Side-chain choices in a nanobody against a DUF1876 protein

The target is a DUF1876 domain-containing protein from Pseudomonadota.

Target sequence: MPFHPYADEAATLRIGELTAENRLDRVSLHGSLDLTRDRAGLDRARRLKGLVDAALAVLEAEADRLPEAVETGGNTDSVRNPFG

Starting nanobody, numbered sequentially like the target: EVQLVESGGGLVQPGGSLRLSCAASGFTISYLLSSWVRQAPGKGLEWIGRITPLGSTSYNPSLKSLVTISRDNSKNTLYLQMNSLRAEDTATYYCATLQLDVDTFKVVNYWGQGTTVTVSS

All structures and binding effects here are predicted by computer, not measured in a laboratory.

Problem. Is the candidate that changes binder Thr52 to His predicted to bind the target worse?

Solution. Yes, far worse. Thr52, in CDR2, rests against target helix residues Ala61 and Glu62 and hydrogen-bonds to the glutamate. With histidine the binder cannot be placed reliably, perhaps because the ring is too bulky to stand in for a small hydroxyl-bearing side chain. The starting design remains the baseline.

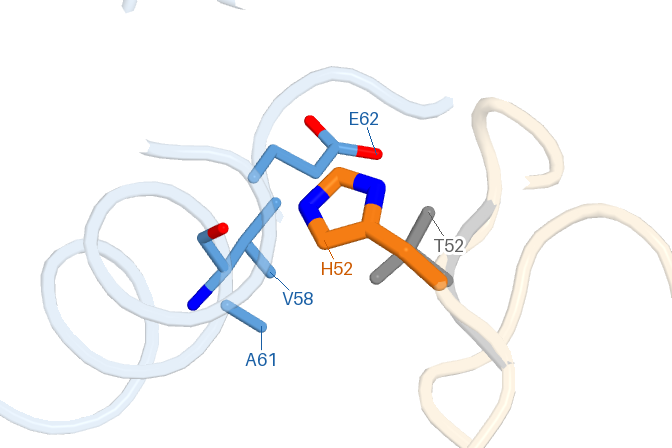
Thr52 to His laid onto the baseline pose, with the old side chain gray, the new one orange, and target Val58, Ala61 and Glu62 blue. Only one of the repeated predictions is pictured each time, with dashes for its possible hydrogen bonds; the text counts only contacts that most of the models share.

Problem. True or false: changing binder Tyr31 to Arg strengthens predicted binding.

Solution. False; it is essentially unchanged. The CDR1 tyrosine meets target His4 and Ala7, whereas arginine meets Ala7 and Leu24. Binder Leu33 also loses target Ala57. The exchanges appear to balance, and Tyr31 stays.

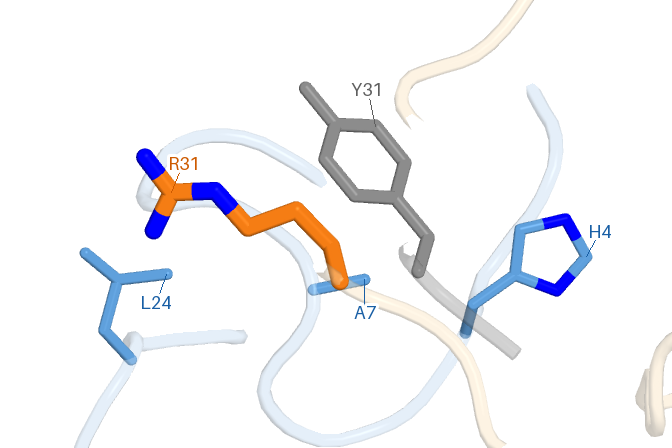
Tyr31 to Arg beside target His4, Ala7 and Leu24.

Problem. Will the modelled target be bound less tightly after changing binder Leu100 to Val?

Solution. Yes, much less tightly. Leu100, in CDR3, lies against target Gly50, Leu51 and Ala54, and the valine candidate has no dependable binding position. Glycine and alanine leave room on a helix surface that the shorter valine probably cannot fill. Leu100 is kept.

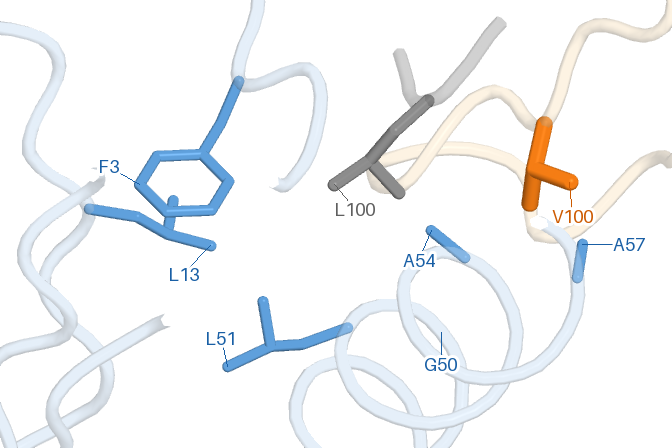
Leu100 to Val, with target residues including Gly50, Leu51 and Ala54.

Problem. Is a binder with Pro53 changed to Leu expected to bind worse?

Solution. No, far better. Proline only grazes target Glu62, while leucine reaches Ala7 in the target's N-terminal loop and Val58 on its helix. Burying a nonpolar side chain between these two elements probably explains the gain. This candidate becomes the baseline.

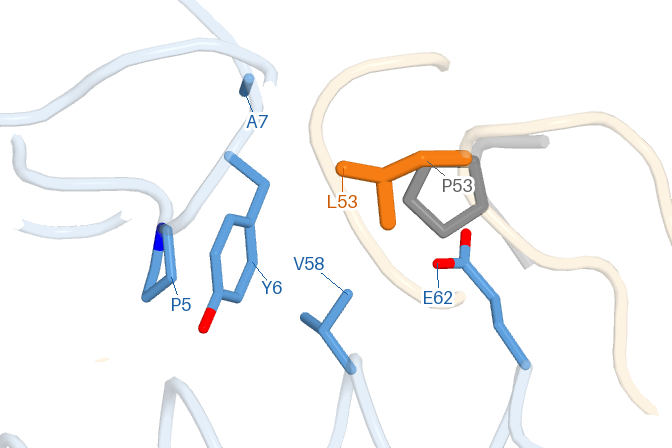
Pro53 to Leu among target Pro5, Tyr6, Ala7, Val58 and Glu62.

Problem. True or false: changing binder Leu54 to Phe improves computed binding.

Solution. False; it stays about level. Both side chains touch target Glu62. The ring adds target Tyr6, but binder Val102 loses target Leu13, which may offset any benefit. The baseline keeps Leu54.

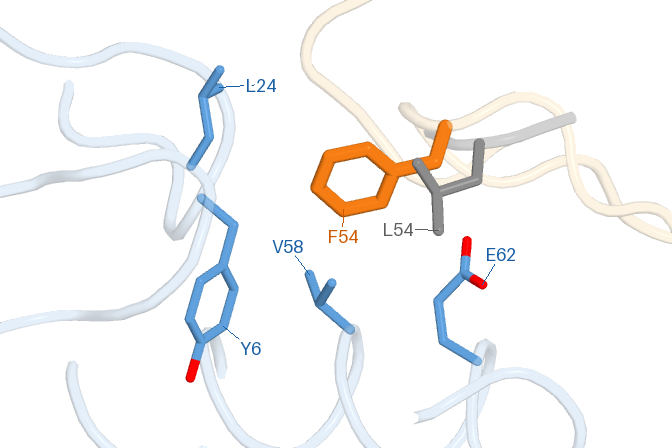
Leu54 to Phe near target Tyr6, Leu24, Val58 and Glu62.

Problem. Is the target predicted to be held less tightly after changing binder Val102 to Ala?

Solution. Yes, less tightly. Valine contacts target Pro2 and Leu13, while alanine finds no lasting partner. Binder Leu100 and Phe105 also lose target Leu51 and Ile15, respectively. A new hydrogen bond from binder Ser56 to target Arg65 apparently cannot make up for the thinner hydrophobic packing, so Val102 stays.

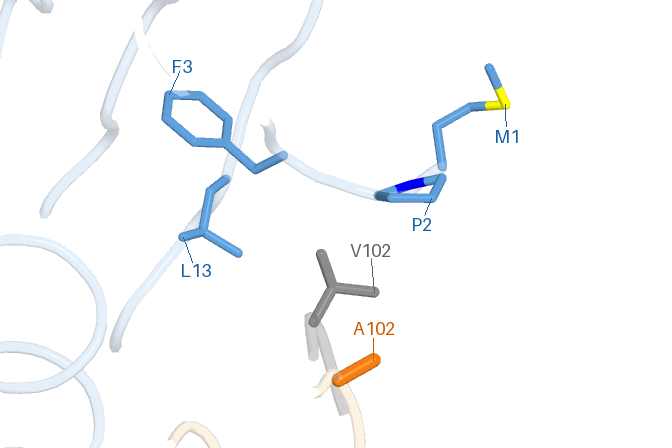
Val102 to Ala beside target Met1, Pro2, Phe3 and Leu13.

Problem. Is a binder combining Arg50 to Leu, Thr52 to Lys and Gly55 to Gln predicted to bind worse?

Solution. Yes, far worse. In the baseline, Arg50 touches target Ala61, Thr52 touches target Ala61 and Glu62, and Gly55 skims target Arg65. The candidate yields no trustworthy complex and is dropped. Crowding at position 52 would echo the histidine result, but no substitution can be blamed individually.

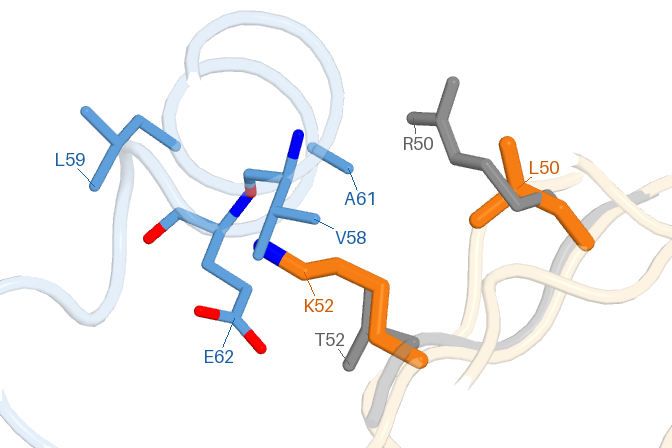
Thr52 to Lys and Arg50 to Leu laid onto the baseline pose, with target Val58, Leu59, Ala61 and Glu62.

Problem. True or false: changing binder Arg50 to Tyr strengthens modelled binding.

Solution. False; it gets weaker. Tyrosine keeps the contact with target Ala61 and hydrogen-bonds to its backbone, yet binder Leu100 loses target Leu51 and binder Val102 loses target Leu13. Accommodating the rigid ring may shift the binder at the expense of CDR3. The baseline stands.

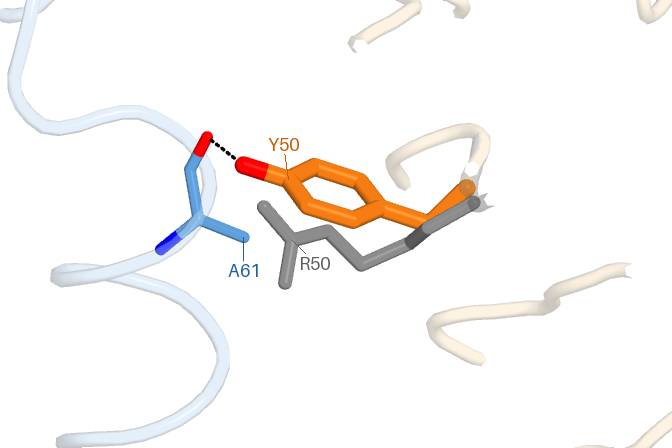
Arg50 to Tyr next to target Ala61.

Problem. Will predicted binding be looser after the binder substitutions Leu32 to Val, Arg50 to Gln and Ser56 to Val?

Solution. No, tighter. Position 32 still meets target His4 and position 56 still meets target Arg65, while Gln50 keeps only a faint contact with target Ala61. These contacts do not explain the gain, which belongs to the set as a whole. All three substitutions enter the baseline.

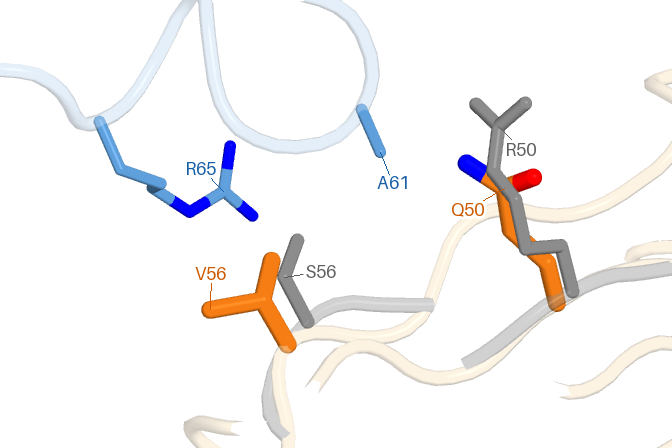
Ser56 to Val and Arg50 to Gln with target Ala61 and Arg65.

Problem. Is the candidate that changes binder Val32 to Thr expected to bind worse?

Solution. No, about equally. Threonine resembles valine in shape and likewise touches target His4, which binder Gln99 now contacts too. A hydroxyl seems tolerated here without being useful, and Val32 remains.

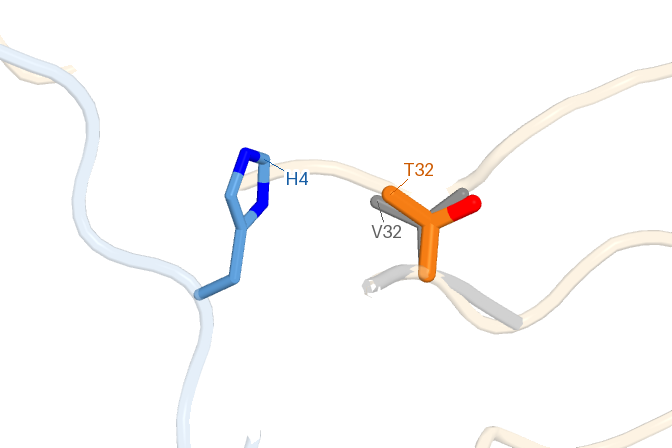
Val32 to Thr beside target His4.

Problem. True or false: the binder substitutions Val32 to Asn, Leu33 to Tyr and Asp103 to Trp together strengthen predicted binding.

Solution. False; it gets much weaker. Beforehand, Val32 meets target His4, Leu33 sits against target Ala57 and Ala61, and Asp103 brushes target Arg47. Afterwards the binder's placement is uncertain. Tyrosine may be too large for the close approach to those alanines, though either other substitution could be responsible. None is kept.

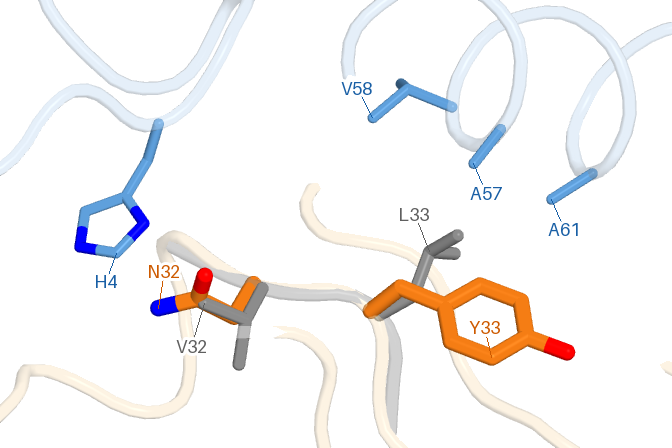
Leu33 to Tyr and Val32 to Asn laid onto the baseline pose, with target His4, Ala57, Val58 and Ala61.

Problem. Will the modelled target be bound less tightly after changing binder Leu33 to Lys, Gln50 to Arg and Val107 to Phe?

Solution. Yes, far less tightly. In the baseline, Leu33 covers target Ala57 and Ala61, Gln50 just reaches that same Ala61, and Val107 lies against target Asp53 and Ala54. No reliable arrangement emerges for the candidate. A buried lysine charge or an oversized ring could be the cause, but the effects cannot be separated. The baseline is unchanged.

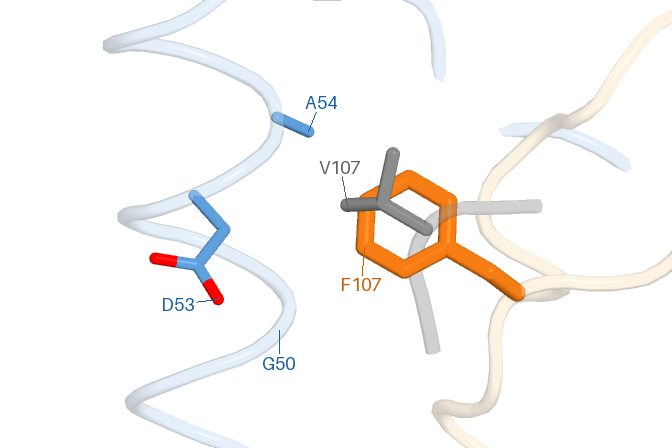
Val107 to Phe near target Gly50, Asp53 and Ala54.

Problem. Is a binder with Leu98 changed to Phe computed to bind worse?

Solution. Yes, worse. Leucine lightly touches target Ala57, and phenylalanine, although larger, makes no persistent target contact. Binder Gln99 meanwhile gains target His4, so the contacts offer little explanation. Leu98 stays.

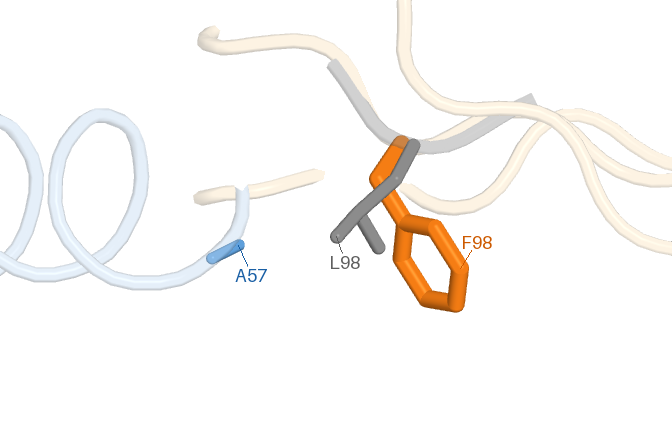
Leu98 to Phe beside target Ala57.

Problem. True or false: changing binder Leu53 to Tyr raises predicted affinity.

Solution. False; it falls sharply. In this baseline, leucine contacts target Tyr6, Ala7 and Val58. Tyrosine keeps the loop contacts and hydrogen-bonds to the Tyr6 backbone, but gives up Val58. Target Glu62 passes from binder Leu54 to Val56, and binder Leu98 gains target Ala57. Proline also missed Val58, suggesting that bridging loop and helix is what matters. Leu53 is retained.

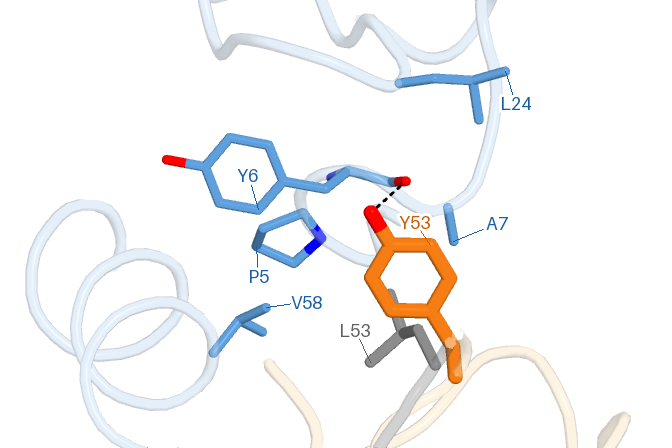
Leu53 to Tyr among target Pro5, Tyr6, Ala7, Leu24 and Val58.

Problem. Is the target expected to be held less tightly after changing binder Leu100 to Tyr?

Solution. Yes, less tightly. Tyrosine preserves the contacts with target Gly50, Leu51 and Ala54, adds Leu13 and hydrogen-bonds to the Arg47 backbone. However, binder Phe105 loses target Ile15. The ring may disturb neighbouring packing, which would make leucine a good fit between too little bulk and too much. Leu100 stays.

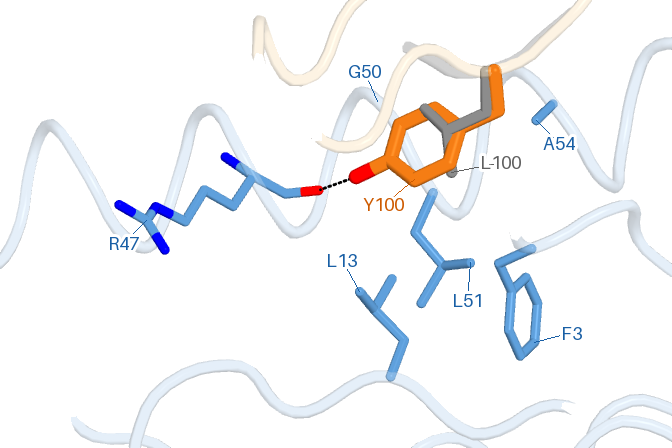
Leu100 to Tyr, with target residues including Leu13, Arg47, Gly50, Leu51 and Ala54.

Problem. Is a binder combining Tyr31 to Lys, Leu53 to Ile and Leu100 to Arg predicted to bind worse?

Solution. Yes, by a wide margin. Tyr31 ordinarily meets target His4 and Ala7, Leu53 spans the target's loop and helix, and Leu100 covers target Gly50, Leu51 and Ala54. The candidate settles into no convincing position and is set aside. Arginine's charge on that nonpolar patch is a plausible cause, though it is not tested alone.

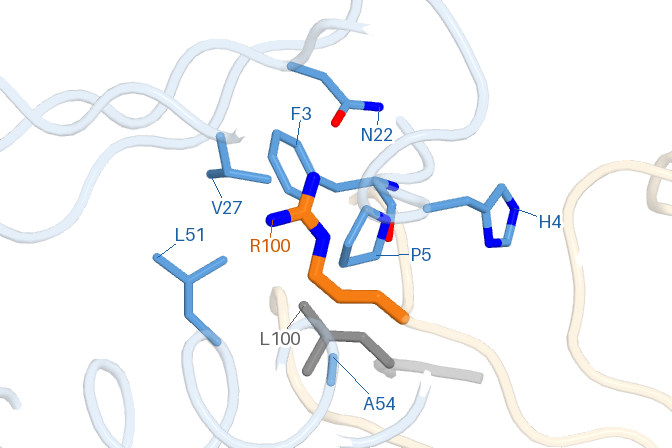
Leu100 to Arg laid onto the baseline pose, with target residues including Phe3, Leu51 and Ala54.

Problem. True or false: changing binder Val107 to Ile strengthens computed binding.

Solution. False; it is much the same. Either residue rests against target Asp53 and Ala54. Target Ala57 trades binder Leu33 for Leu98, and the backbone of binder Asp103 gains a hydrogen bond to target Arg47. The extra carbon seems to fit without net benefit, so Val107 remains.

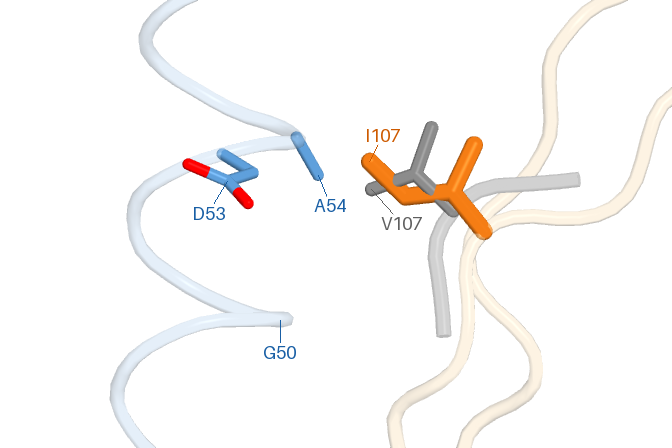
Val107 to Ile near target Gly50, Asp53 and Ala54.

Problem. Will the modelled target be bound less tightly after changing binder Gln50 to Arg?

Solution. No, more tightly. Arginine restores a full contact with target Ala61, probably because it is longer than glutamine and more flexible than tyrosine. This suggests that the earlier gain came from binder Val32, Val56 or both, in spite of Gln50. Arg50 rejoins the baseline.

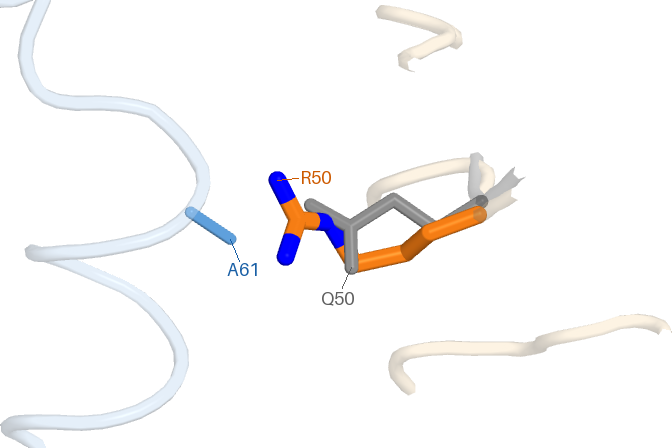
Gln50 to Arg next to target Ala61.

Problem. True or false: changing binder Phe105 to Tyr strengthens predicted binding.

Solution. False; it weakens. Both rings contact target Leu13, Ile15 and Arg47, and tyrosine adds a hydrogen bond to the backbone of target Arg14. Removing water from the hydroxyl in this largely nonpolar setting may cost more than the bond returns. Phe105 is kept.

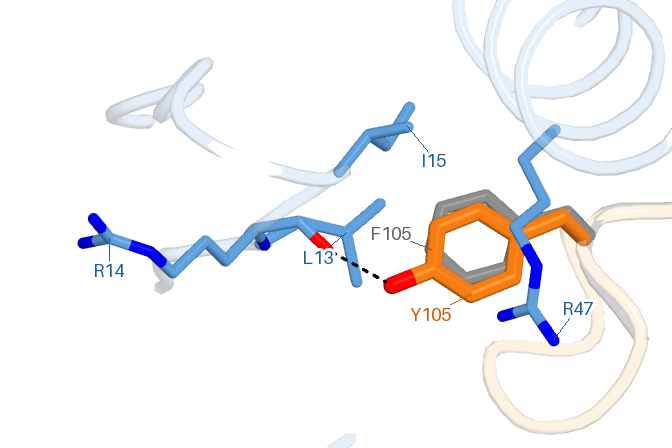
Phe105 to Tyr among target Leu13, Arg14, Ile15 and Arg47.

The best candidate overall differs from the start by Leu32 to Val, Pro53 to Leu and Ser56 to Val. It is predicted to bind far better, and its interface is modelled with confidence.

Its sequence: EVQLVESGGGLVQPGGSLRLSCAASGFTISYVLSSWVRQAPGKGLEWIGRITLLGVTSYNPSLKSLVTISRDNSKNTLYLQMNSLRAEDTATYYCATLQLDVDTFKVVNYWGQGTTVTVSS

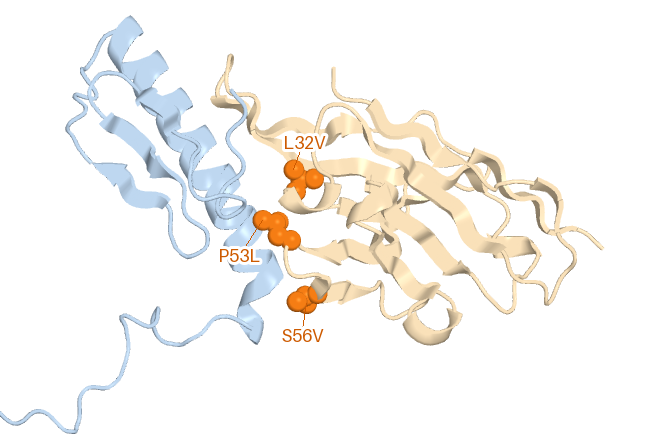
The whole final complex, with the target pale blue, the binder pale orange and the side chains that differ from the start as orange spheres.

The predictions favor a binder that lays closely fitting nonpolar side chains across the target's helix, strand and N-terminal loop. In CDR3, that means Leu100 against target Leu51 and Ala54, Val102 against target Pro2, Phe3 and Leu13, and Phe105 against target Leu13, Ile15 and Arg47, with valine or isoleucine at position 107. In CDR2, they favor Leu53 bridging target Tyr6 and Ala7 to Val58, a small Thr52 hydrogen-bonding to target Glu62, and a long, flexible Arg50 reaching target Ala61. Binder Leu33 and Val56 also cover the helical surface, although neither is tested alone. Binder positions 31, 32 and 54 each tolerate an alternative.

The predictions argue against shortening binder Leu100 or Val102, and against the rings tried at positions 50, 52, 53, 98 and 100. They also warn against chasing hydrogen bonds: tyrosine at binder position 50, 53, 100 or 105 gains one to the target's backbone, yet predicted binding is weaker every time.